The target is a BrnT family toxin from Pseudomonadota.

Target sequence: MAITFDPKKRAITLKERSIDFATDAAKVFAGKTATFTSEQPGHGEVREVTVGWLGDRVVMMVWTQRGDDRHVISMRYCHAGDEKKLLERFKQT

Starting nanobody, numbered sequentially along the chain: DVQLVESGGGLVQPGGSLRLSCAASESLSSDDNIAWYRQGPGEQRELVAVIFEEGLTWYADSVKGRFTISRDNAKNMVYLLMSNLRPEDTAVYYCNRLDSTPWGQGTQVTVSS

Backbone model:
Amino acid sequence: MAITFDPKKRAITLKERSIDFATDAAKVFAGKTATFTSEQPGHGEVREVTVGWLGDRVVMMVWTQRGDDRHVISMRYCHAGDEKKLLERFKQT
Amino acid sequence: DVQLVESGGGLVQPGGSLRLSCAASESLSSDDNIAWYRQGPGEQRELVAVIFEEGLTWYADSVKGRFTISRDNAKNMVYLLMSNLRPEDTAVYYCNRLDSTPWGQGTQVTVSS
């Protein structure tokens, strides 16, 4: 199971958020996470939302399953004050 | 500080629809996570739906397929479209940033024949 992504989106996210899909997505998946499915108006591809850890920060990662691969669409740090609560809120779904 | 004001509640028959509105007093950041909660008589407040950035949504199992949360950032509005309403949806509905305080007054939804 491999991690894939759009190279342009990788470059933008690295520049703007200091998160690199190529290295950091696997770190998030390897830790404690909570994942839920987001409804996608008018789109056939299902988006998954994973909340997890990158270092000591909570991140939200949007991805979709493509065959055996996880295609990462977006990653961002969660805002301070609610990071732990987001994991607790969604870990039971 | 930003205030969130709920409106659009009312009395509706089972199977009916309502759209709740959540008006922000100031611009919301596009990455603010806005949620609808509800509290029925004698019950604890429960999370109903969340809207995240880029239209990502989460729904409680009890409302999946019947409720739709949406946002209009240009108008600083968040909506909850409730369809196929049931008596158990009767509650005061609140909007807020996810897991934040304080709470507004809410808007009453009553589903009764």
């Amino acid at each position: 199971m491999a991690i894939t992504f759009d190279p342009k989106k990788r470059a933008i996210t690295l520049k703007e958020r200091s998160i690199d899909f190529a290295t950091d997505a696997a770190k998030v998946f390897a830790g404690k996470t909570a994942t839920f499915t987001s409804e996608q108006p008018g789109h056939g591809e299902v988006r998954e939302v994973t909340v997890g850890w990158l270092g000591d920060r909570v991140v939200m990662m949007v991805w979709t399953q493509r065959g055996d691969d996880r295609h990462v669409i977006s990653m961002r740090y969660c805002h301070a004050g609610d990071e732990k609560k987001l994991l607790e809120r969604f870990k039971q779904t | 500080d930003v205030q969130l004001v709920e409106s659009g509640g009312g009395l509706v028959q089972p199977g009916g629809s309502l759209r709740l509105s959540c008006a922000a007093s100031e611009s919301l950041s596009s990455d603010d996570n806005i949620a609808w909660y509800r509290q029925g008589p004698g019950e604890q407040r429960e999370l109903v739906a969340v809207i995240f950035e880029e239209g990502l949504t989460w729904y409680a199992d009890s409302v999946k397929g019947r409720f739709t949360i949406s946002r209009d950032n240009a108008k600083n509005m968040v909506y909850l479209l409730m369809s196929n309403l049931r008596p158990e949806d009767t509650a005061v509905y609140y909007c807020n940033r996810l897991d934040s305080t304080p709470w507004g007054q809410g808007t009453q939804v009553t589903v009764s024949s």

All structures and changes in binding described here are predictions, not measurements.

## Variant 1

Problem: Is the binder with D31Y and F52Y predicted to be weaker or stronger?

Solution: Much weaker. In the parent, the best design so far, CDR1 residue D31 rests against target H79, and CDR2 residue F52 meets the target's hydrophobic F36, M60 and F90. The variant cannot be placed reliably, so neither replacement can be singled out. Both are dropped.

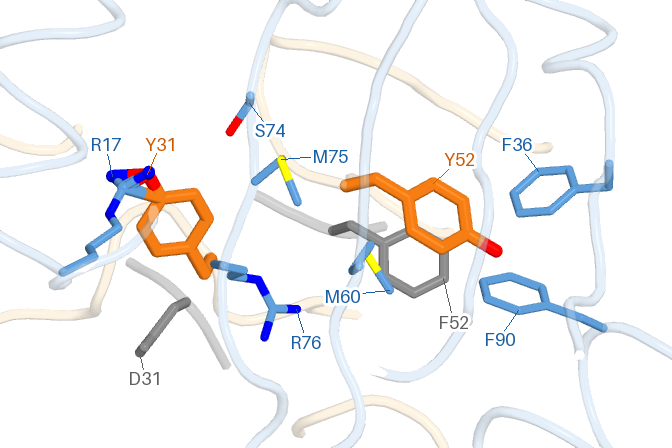
D31Y and F52Y, with old side chains gray, new ones orange, and target residues, including F36, M60 and F90, blue. Here and below, any dashes link polar atoms that lie close in one sampled model; the text counts only contacts that most of the models share.

## Variant 2

Problem: Are E53D and Y59L, both in CDR2, likely to make the binder stickier?

Solution: No, binding is likely about the same. The shorter D53 keeps the salt bridge to target R76, and L59 lies against target E39 as the tyrosine does. Binder K64 also reaches E39, to no evident benefit. The parent stays.

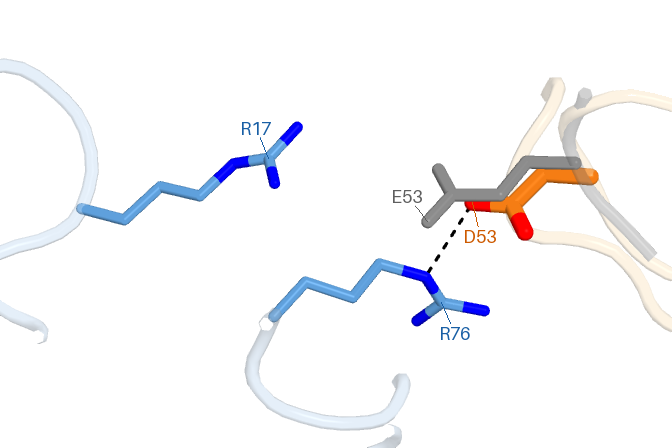
E53D with target R17 and R76.

## Variant 3

Problem: Is predicted binding gained or reduced with F52R and T57A in CDR2?

Solution: Greatly reduced. The parent's F52 sits among hydrophobic target residues, and its T57 makes a backbone hydrogen bond to target S38. No dependable arrangement emerges for the variant, which is dropped. Burying arginine's charge is a plausible cost, though this pair cannot establish that.

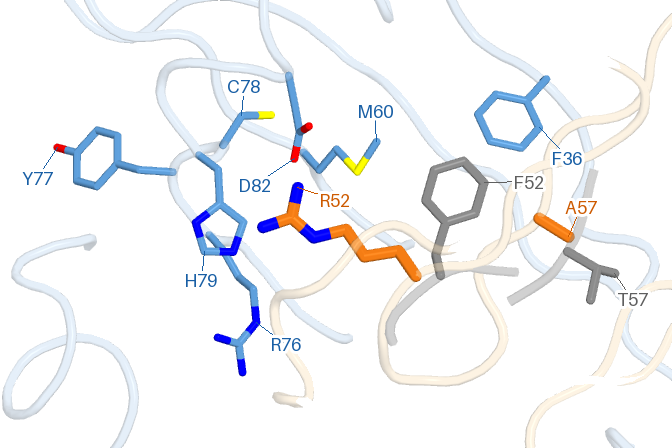
F52R and T57A with target residues including F36, M60 and R76.

## Variant 4

Problem: Would F52Y alone likely compromise the binder's hold?

Solution: Yes, probably severely, and the parent stays. Tyrosine adds only a hydroxyl to the ring that meets target F36, M60 and F90, yet the modelled placement becomes uncertain. In this parent, the hydroxyl may lack room or a polar partner.

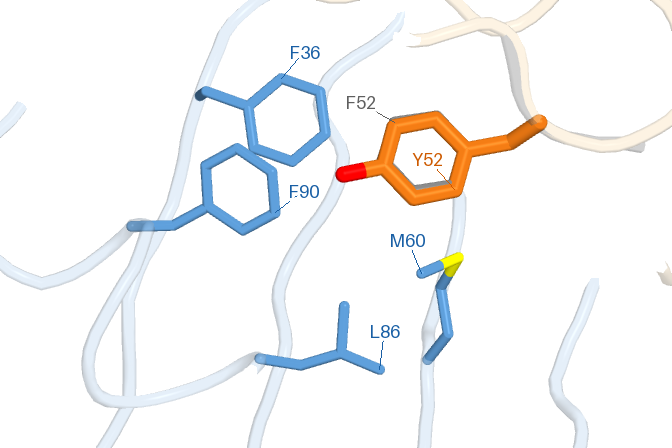
F52Y, overlaid on the parent's pose, with target F36, M60, L86 and F90.

## Variant 5

Problem: Might the E53Q variant be expected to bind more poorly?

Solution: No, binding should be similar. Glutamine stays against target R76, trading the salt bridge for a hydrogen bond. A neutral polar partner apparently serves as well here. E53 is retained.

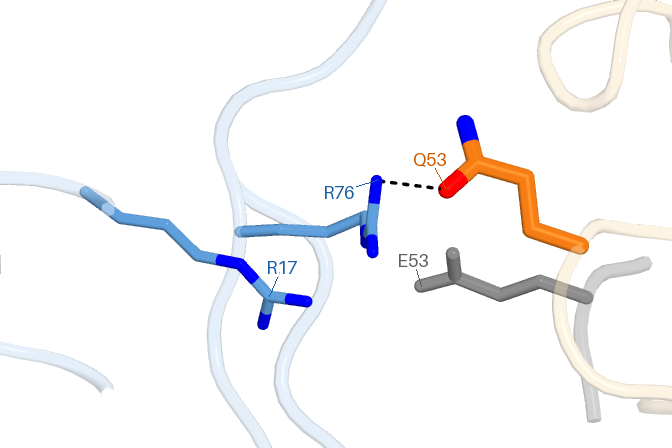
E53Q with target R17 and R76.

## Variant 6

Problem: Is the variant with E53D and L98H predicted to outperform the parent?

Solution: No, it falls far behind and is dropped. The parent's E53 pairs with target R76, while L98 in CDR3 just grazes target L86. The variant's position is too uncertain to read contacts. Since variant 2 tolerates E53D, suspicion falls on the more polar histidine, without proof.

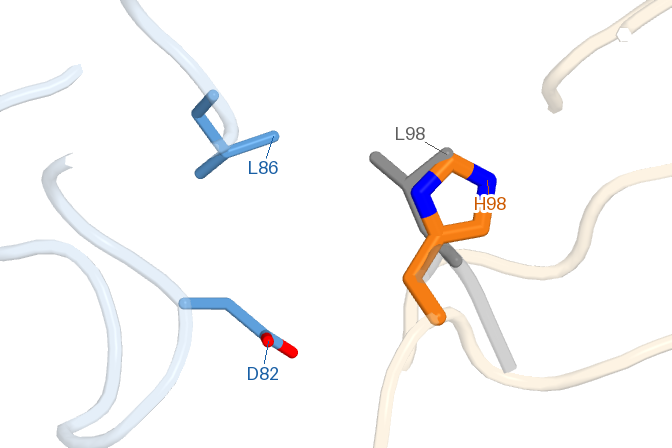
L98H, overlaid on the parent's pose, with target D82 and L86.

## Variant 7

Problem: Is the binder with Y59L alone modelled as weaker or stronger?

Solution: Neither. Leucine takes over the contact with E39 in a target loop, suggesting that this parent needs no aromatic ring there. Y59 remains.

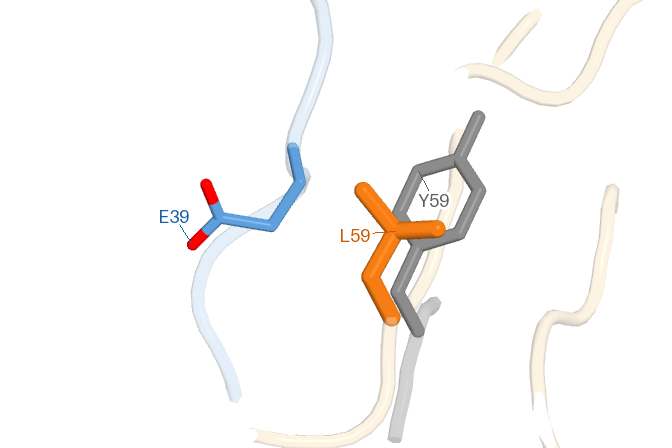
Y59L with target E39.

## Variant 8

Problem: Are G55D and L56A in CDR2 likely to make the binder stickier?

Solution: Yes, likely stickier. Binder L56 spans target strand residues S38, R47, V49 and V62, whereas A56 touches only V62. D55 brushes target Q40 as well as S38. Binder D31 and E53 gain salt bridges to target R17, and E53 leaves R76 and hydrogen-bonds to target S74. A smaller residue may let the loop settle differently, but the replacements share the credit. This becomes the parent.

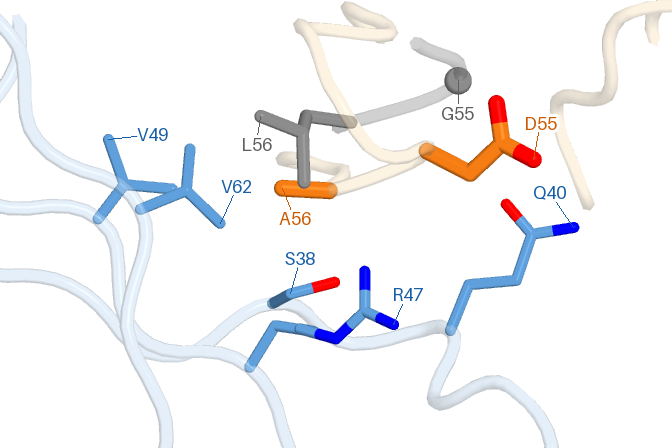
G55D and L56A with target S38, Q40, R47, V49 and V62.

## Variant 9

Problem: Is computed binding gained or reduced with S30T in CDR1?

Solution: Neither. Serine and threonine both only skim target R17, so the extra methyl seems to add little. Binder E53 regains contact with target R76, and T57 adds a backbone bond to target E39, without evident benefit. The parent stays.

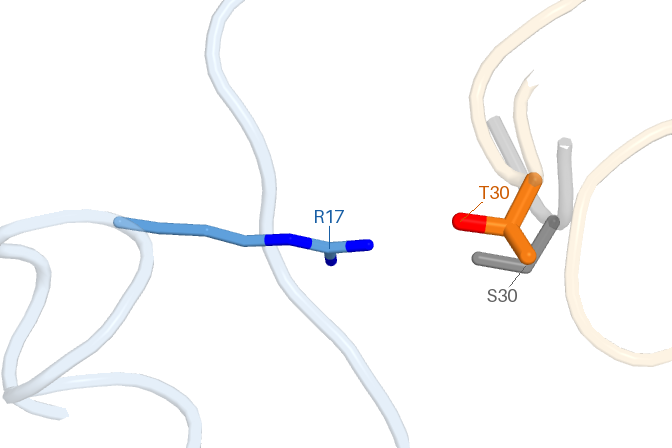
S30T with target R17.

## Variant 10

Problem: Would T57A alone likely compromise the binder's hold?

Solution: Unlikely; the hold would probably tighten. Alanine gives up threonine's additional hydrogen bonds to target S38, E39 and Q40, but keeps the backbone bond to S38 and the contact with Q40. Binder D55 gains a backbone bond to Q40, and framework T68 reaches target P41. Less bulk may let this target loop nestle closer. T57A is carried forward.

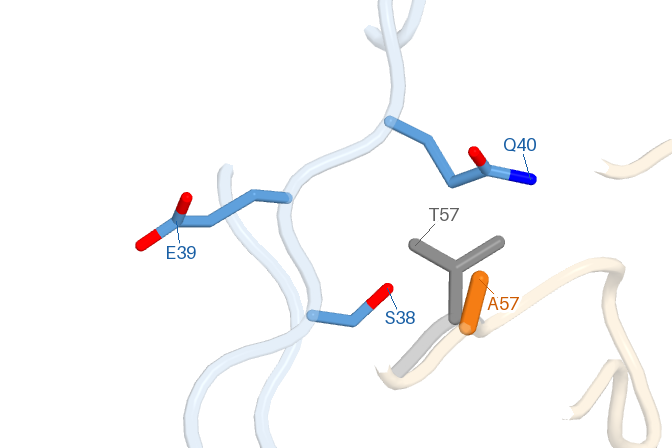
T57A with target S38, E39 and Q40.

## Variant 11

Problem: Might the variant with F52Y and E54A, both in CDR2, be expected to bind more poorly?

Solution: Yes, poorer binding is expected. Y52 exchanges target F90 for L86. A54 keeps the backbone bond to target R47 and the contact with V62, but loses glutamate's salt bridge to K9 and its contacts with I73 and S74. Either replacement could contribute, and both are dropped.

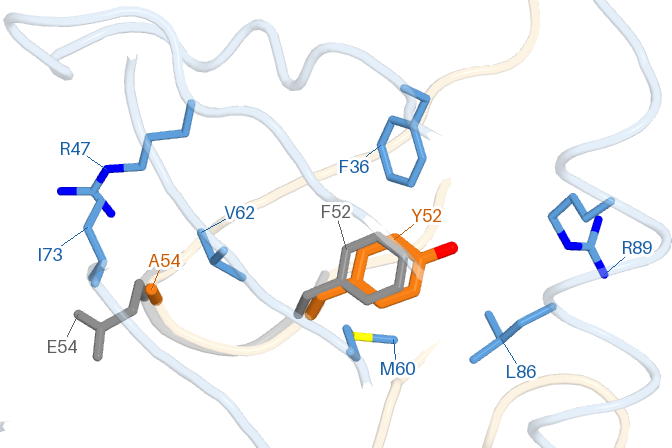
F52Y and E54A with target residues including R47, V62, I73 and L86.

## Variant 12

Problem: Is the variant with F52Y and E53W predicted to outperform the parent?

Solution: No, it underperforms and is dropped. Y52 keeps phenylalanine's partners. W53 lies against target M60 and R76, but forfeits the salt bridge to R17 and the hydrogen bond to S74. Binder D31 and N33 also lose their hydrogen bonds to R76, suggesting that the bulky ring disturbs a polar network.

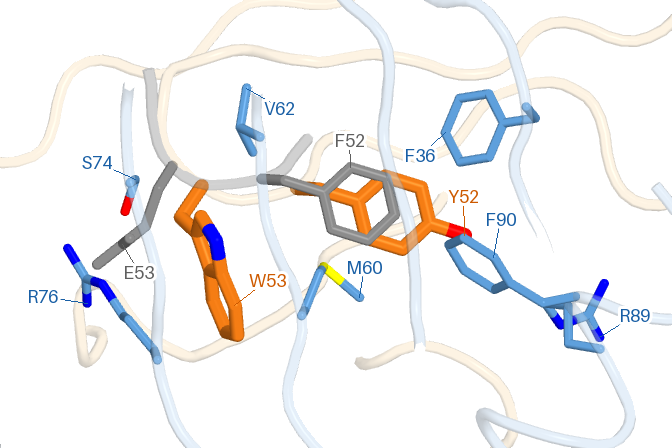
F52Y and E53W with target residues including M60, S74 and R76.

## Variant 13

Problem: Is the binder with F52Y and W58G predicted to be weaker or stronger?

Solution: Much weaker, so the parent stays. W58 in CDR2 covers target F36 and T93, while glycine scarcely reaches F36. Y52 again swaps target F90 for L86. Uncovering hydrophobic surface probably costs binding, although W58G is not tested alone.

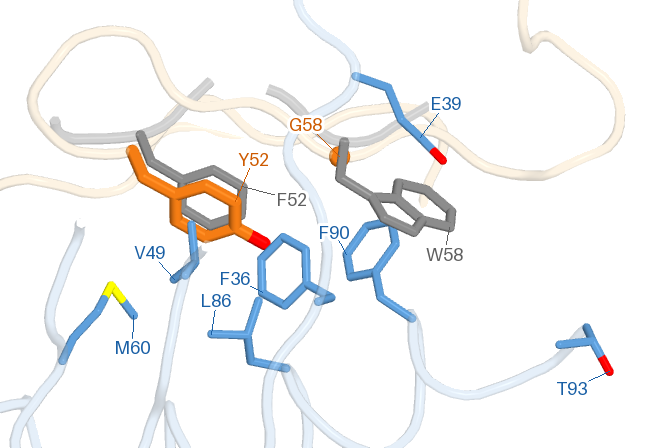
F52Y and W58G with target residues including F36, L86, F90 and T93.

## Variant 14

Problem: Are E54L and D55F likely to make the binder stickier?

Solution: No, likely far less sticky. L54 loses the salt bridge to target K9 and the contacts with V62 and S74. F55 meets target H43 but loses the backbone bond to Q40. Farther away, binder D99 loses its salt bridge to target R89 and approaches the like-charged D82. Added hydrophobic bulk apparently cannot replace these polar links, and both replacements are dropped.

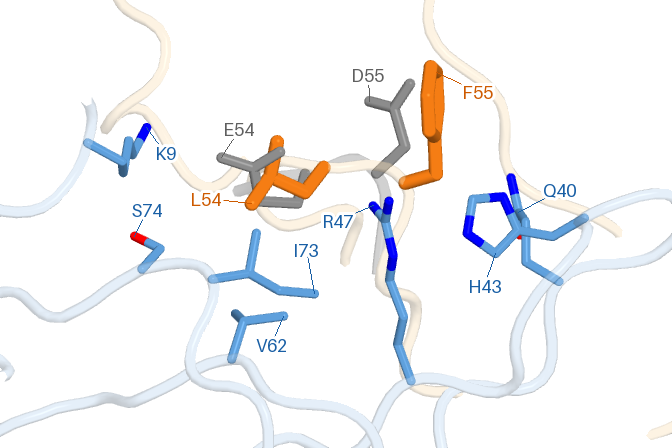
E54L and D55F with target residues including K9, Q40, H43 and I73.

## Variant 15

Problem: Is predicted binding gained or reduced with Y59G?

Solution: Reduced, so Y59 stays. In this parent it hydrogen-bonds to target Q40, whereas glycine only grazes E39. Binder F52 also shifts from target F90 to L86. Leucine is tolerated in the starting design, so the cost may come from lost bulk or added flexibility as much as from the missing bond.

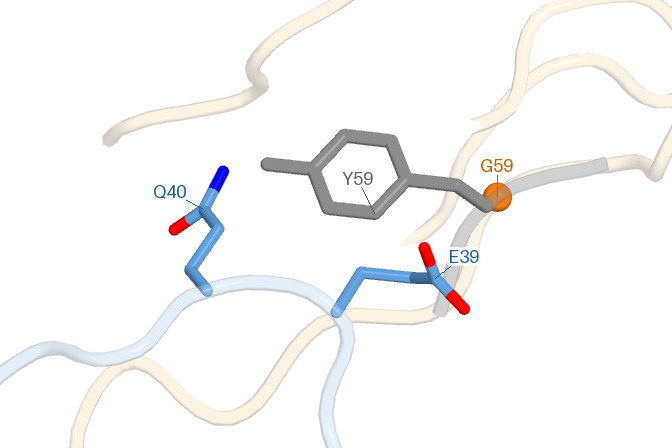
Y59G with target E39 and Q40.

## Variant 16

Problem: Would F52I likely compromise the binder's hold?

Solution: Yes, it would probably loosen, and the parent stays. Isoleucine keeps target M60 and reaches V49, but loses the aromatic F36 and F90. Binder E54 also loses target V62. Hydrophobicity alone seems insufficient where a flat ring can reach F36.

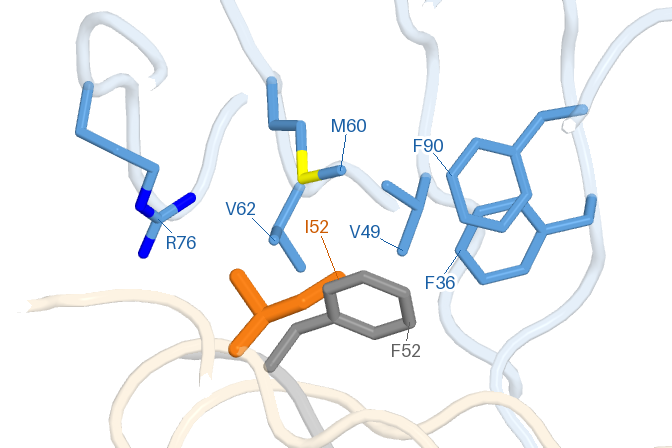
F52I with target residues including F36, V49, M60 and F90.

## Variant 17

Problem: Might the variant with N33D and F52Y be expected to bind more poorly?

Solution: No, it should bind better, and it becomes the parent. In CDR1, D33 turns asparagine's hydrogen bond with target R76 into a salt bridge. Y52 keeps target F36 and M60 but loses F90, and binder L98 gains contact with target R89. Every earlier F52Y variant fares poorly, so the new charge pair is the likelier cause, but neither replacement is isolated on this parent.

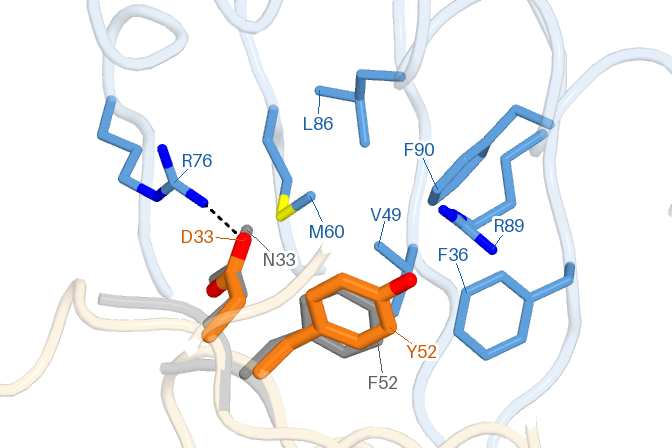
N33D and F52Y with target residues including F36, M60 and R76.

## Variant 18

Problem: Is the variant with D33E and E54D predicted to outperform the parent?

Solution: No, it falls far short and is dropped. The longer E33 still pairs with target R76 but comes near the negative D82. The shorter D54 still pairs with target K9 but loses the backbone bond to R47 and the contact with V62. Binder E53 also loses target S74 and R76. Both charges are conserved, so side-chain length appears to matter.

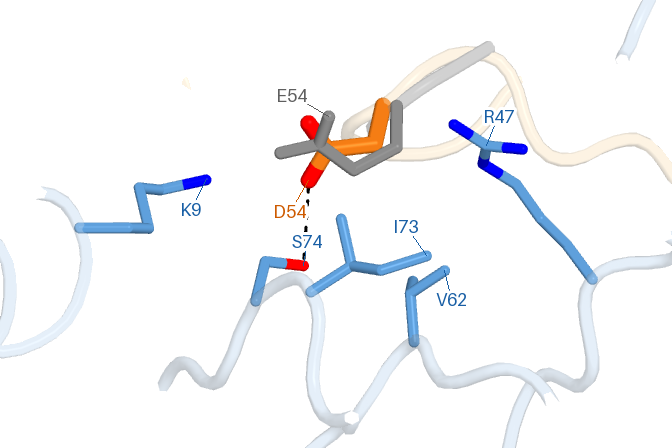
E54D with target K9, R47, V62, I73 and S74.

## What the predictions favor

The best design is variant 17, which carries N33D, F52Y, G55D, L56A and T57A and is predicted to bind far better than the starting nanobody.

Final sequence: DVQLVESGGGLVQPGGSLRLSCAASESLSSDDDIAWYRQGPGEQRELVAVIYEEDAAWYADSVKGRFTISRDNAKNMVYLLMSNLRPEDTAVYYCNRLDSTPWGQGTQVTVSS

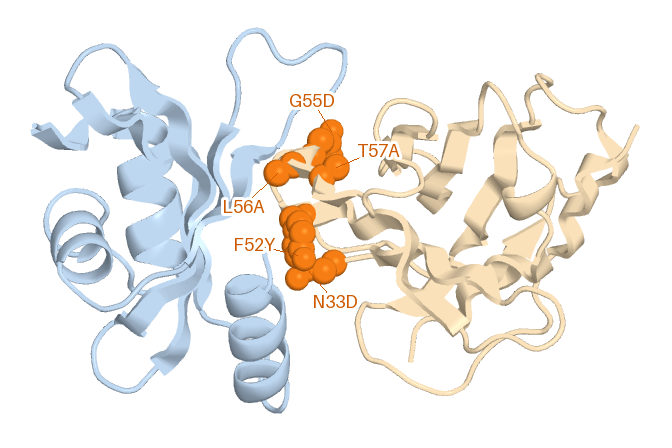
The final complex, with the target pale blue, the binder pale orange and the replaced side chains as orange spheres.

The predictions favor acidic binder residues facing the target's positive charges: D33 with R76, E53 with R17, E54 with K9, and D99 with R89. Reach seems to matter too, with aspartate at 33 and glutamate at 54 preferred to the reverse.

They also favor aromatic rings at binder positions 52 and 58, covering target F36 and, from 52, M60. Tyrosine at 52 appears in an improved design only alongside D33. Along the target's S38 to P41 stretch, the preferred binder has D55, small side chains at 56 and 57, backbone hydrogen bonds, and a substantial side chain at 59.

The replacements to avoid, several judged only in pairs, are arginine or isoleucine at binder position 52, hydrophobic residues in place of the acids at 53 to 55, glycine at 58 or 59, and histidine at 98.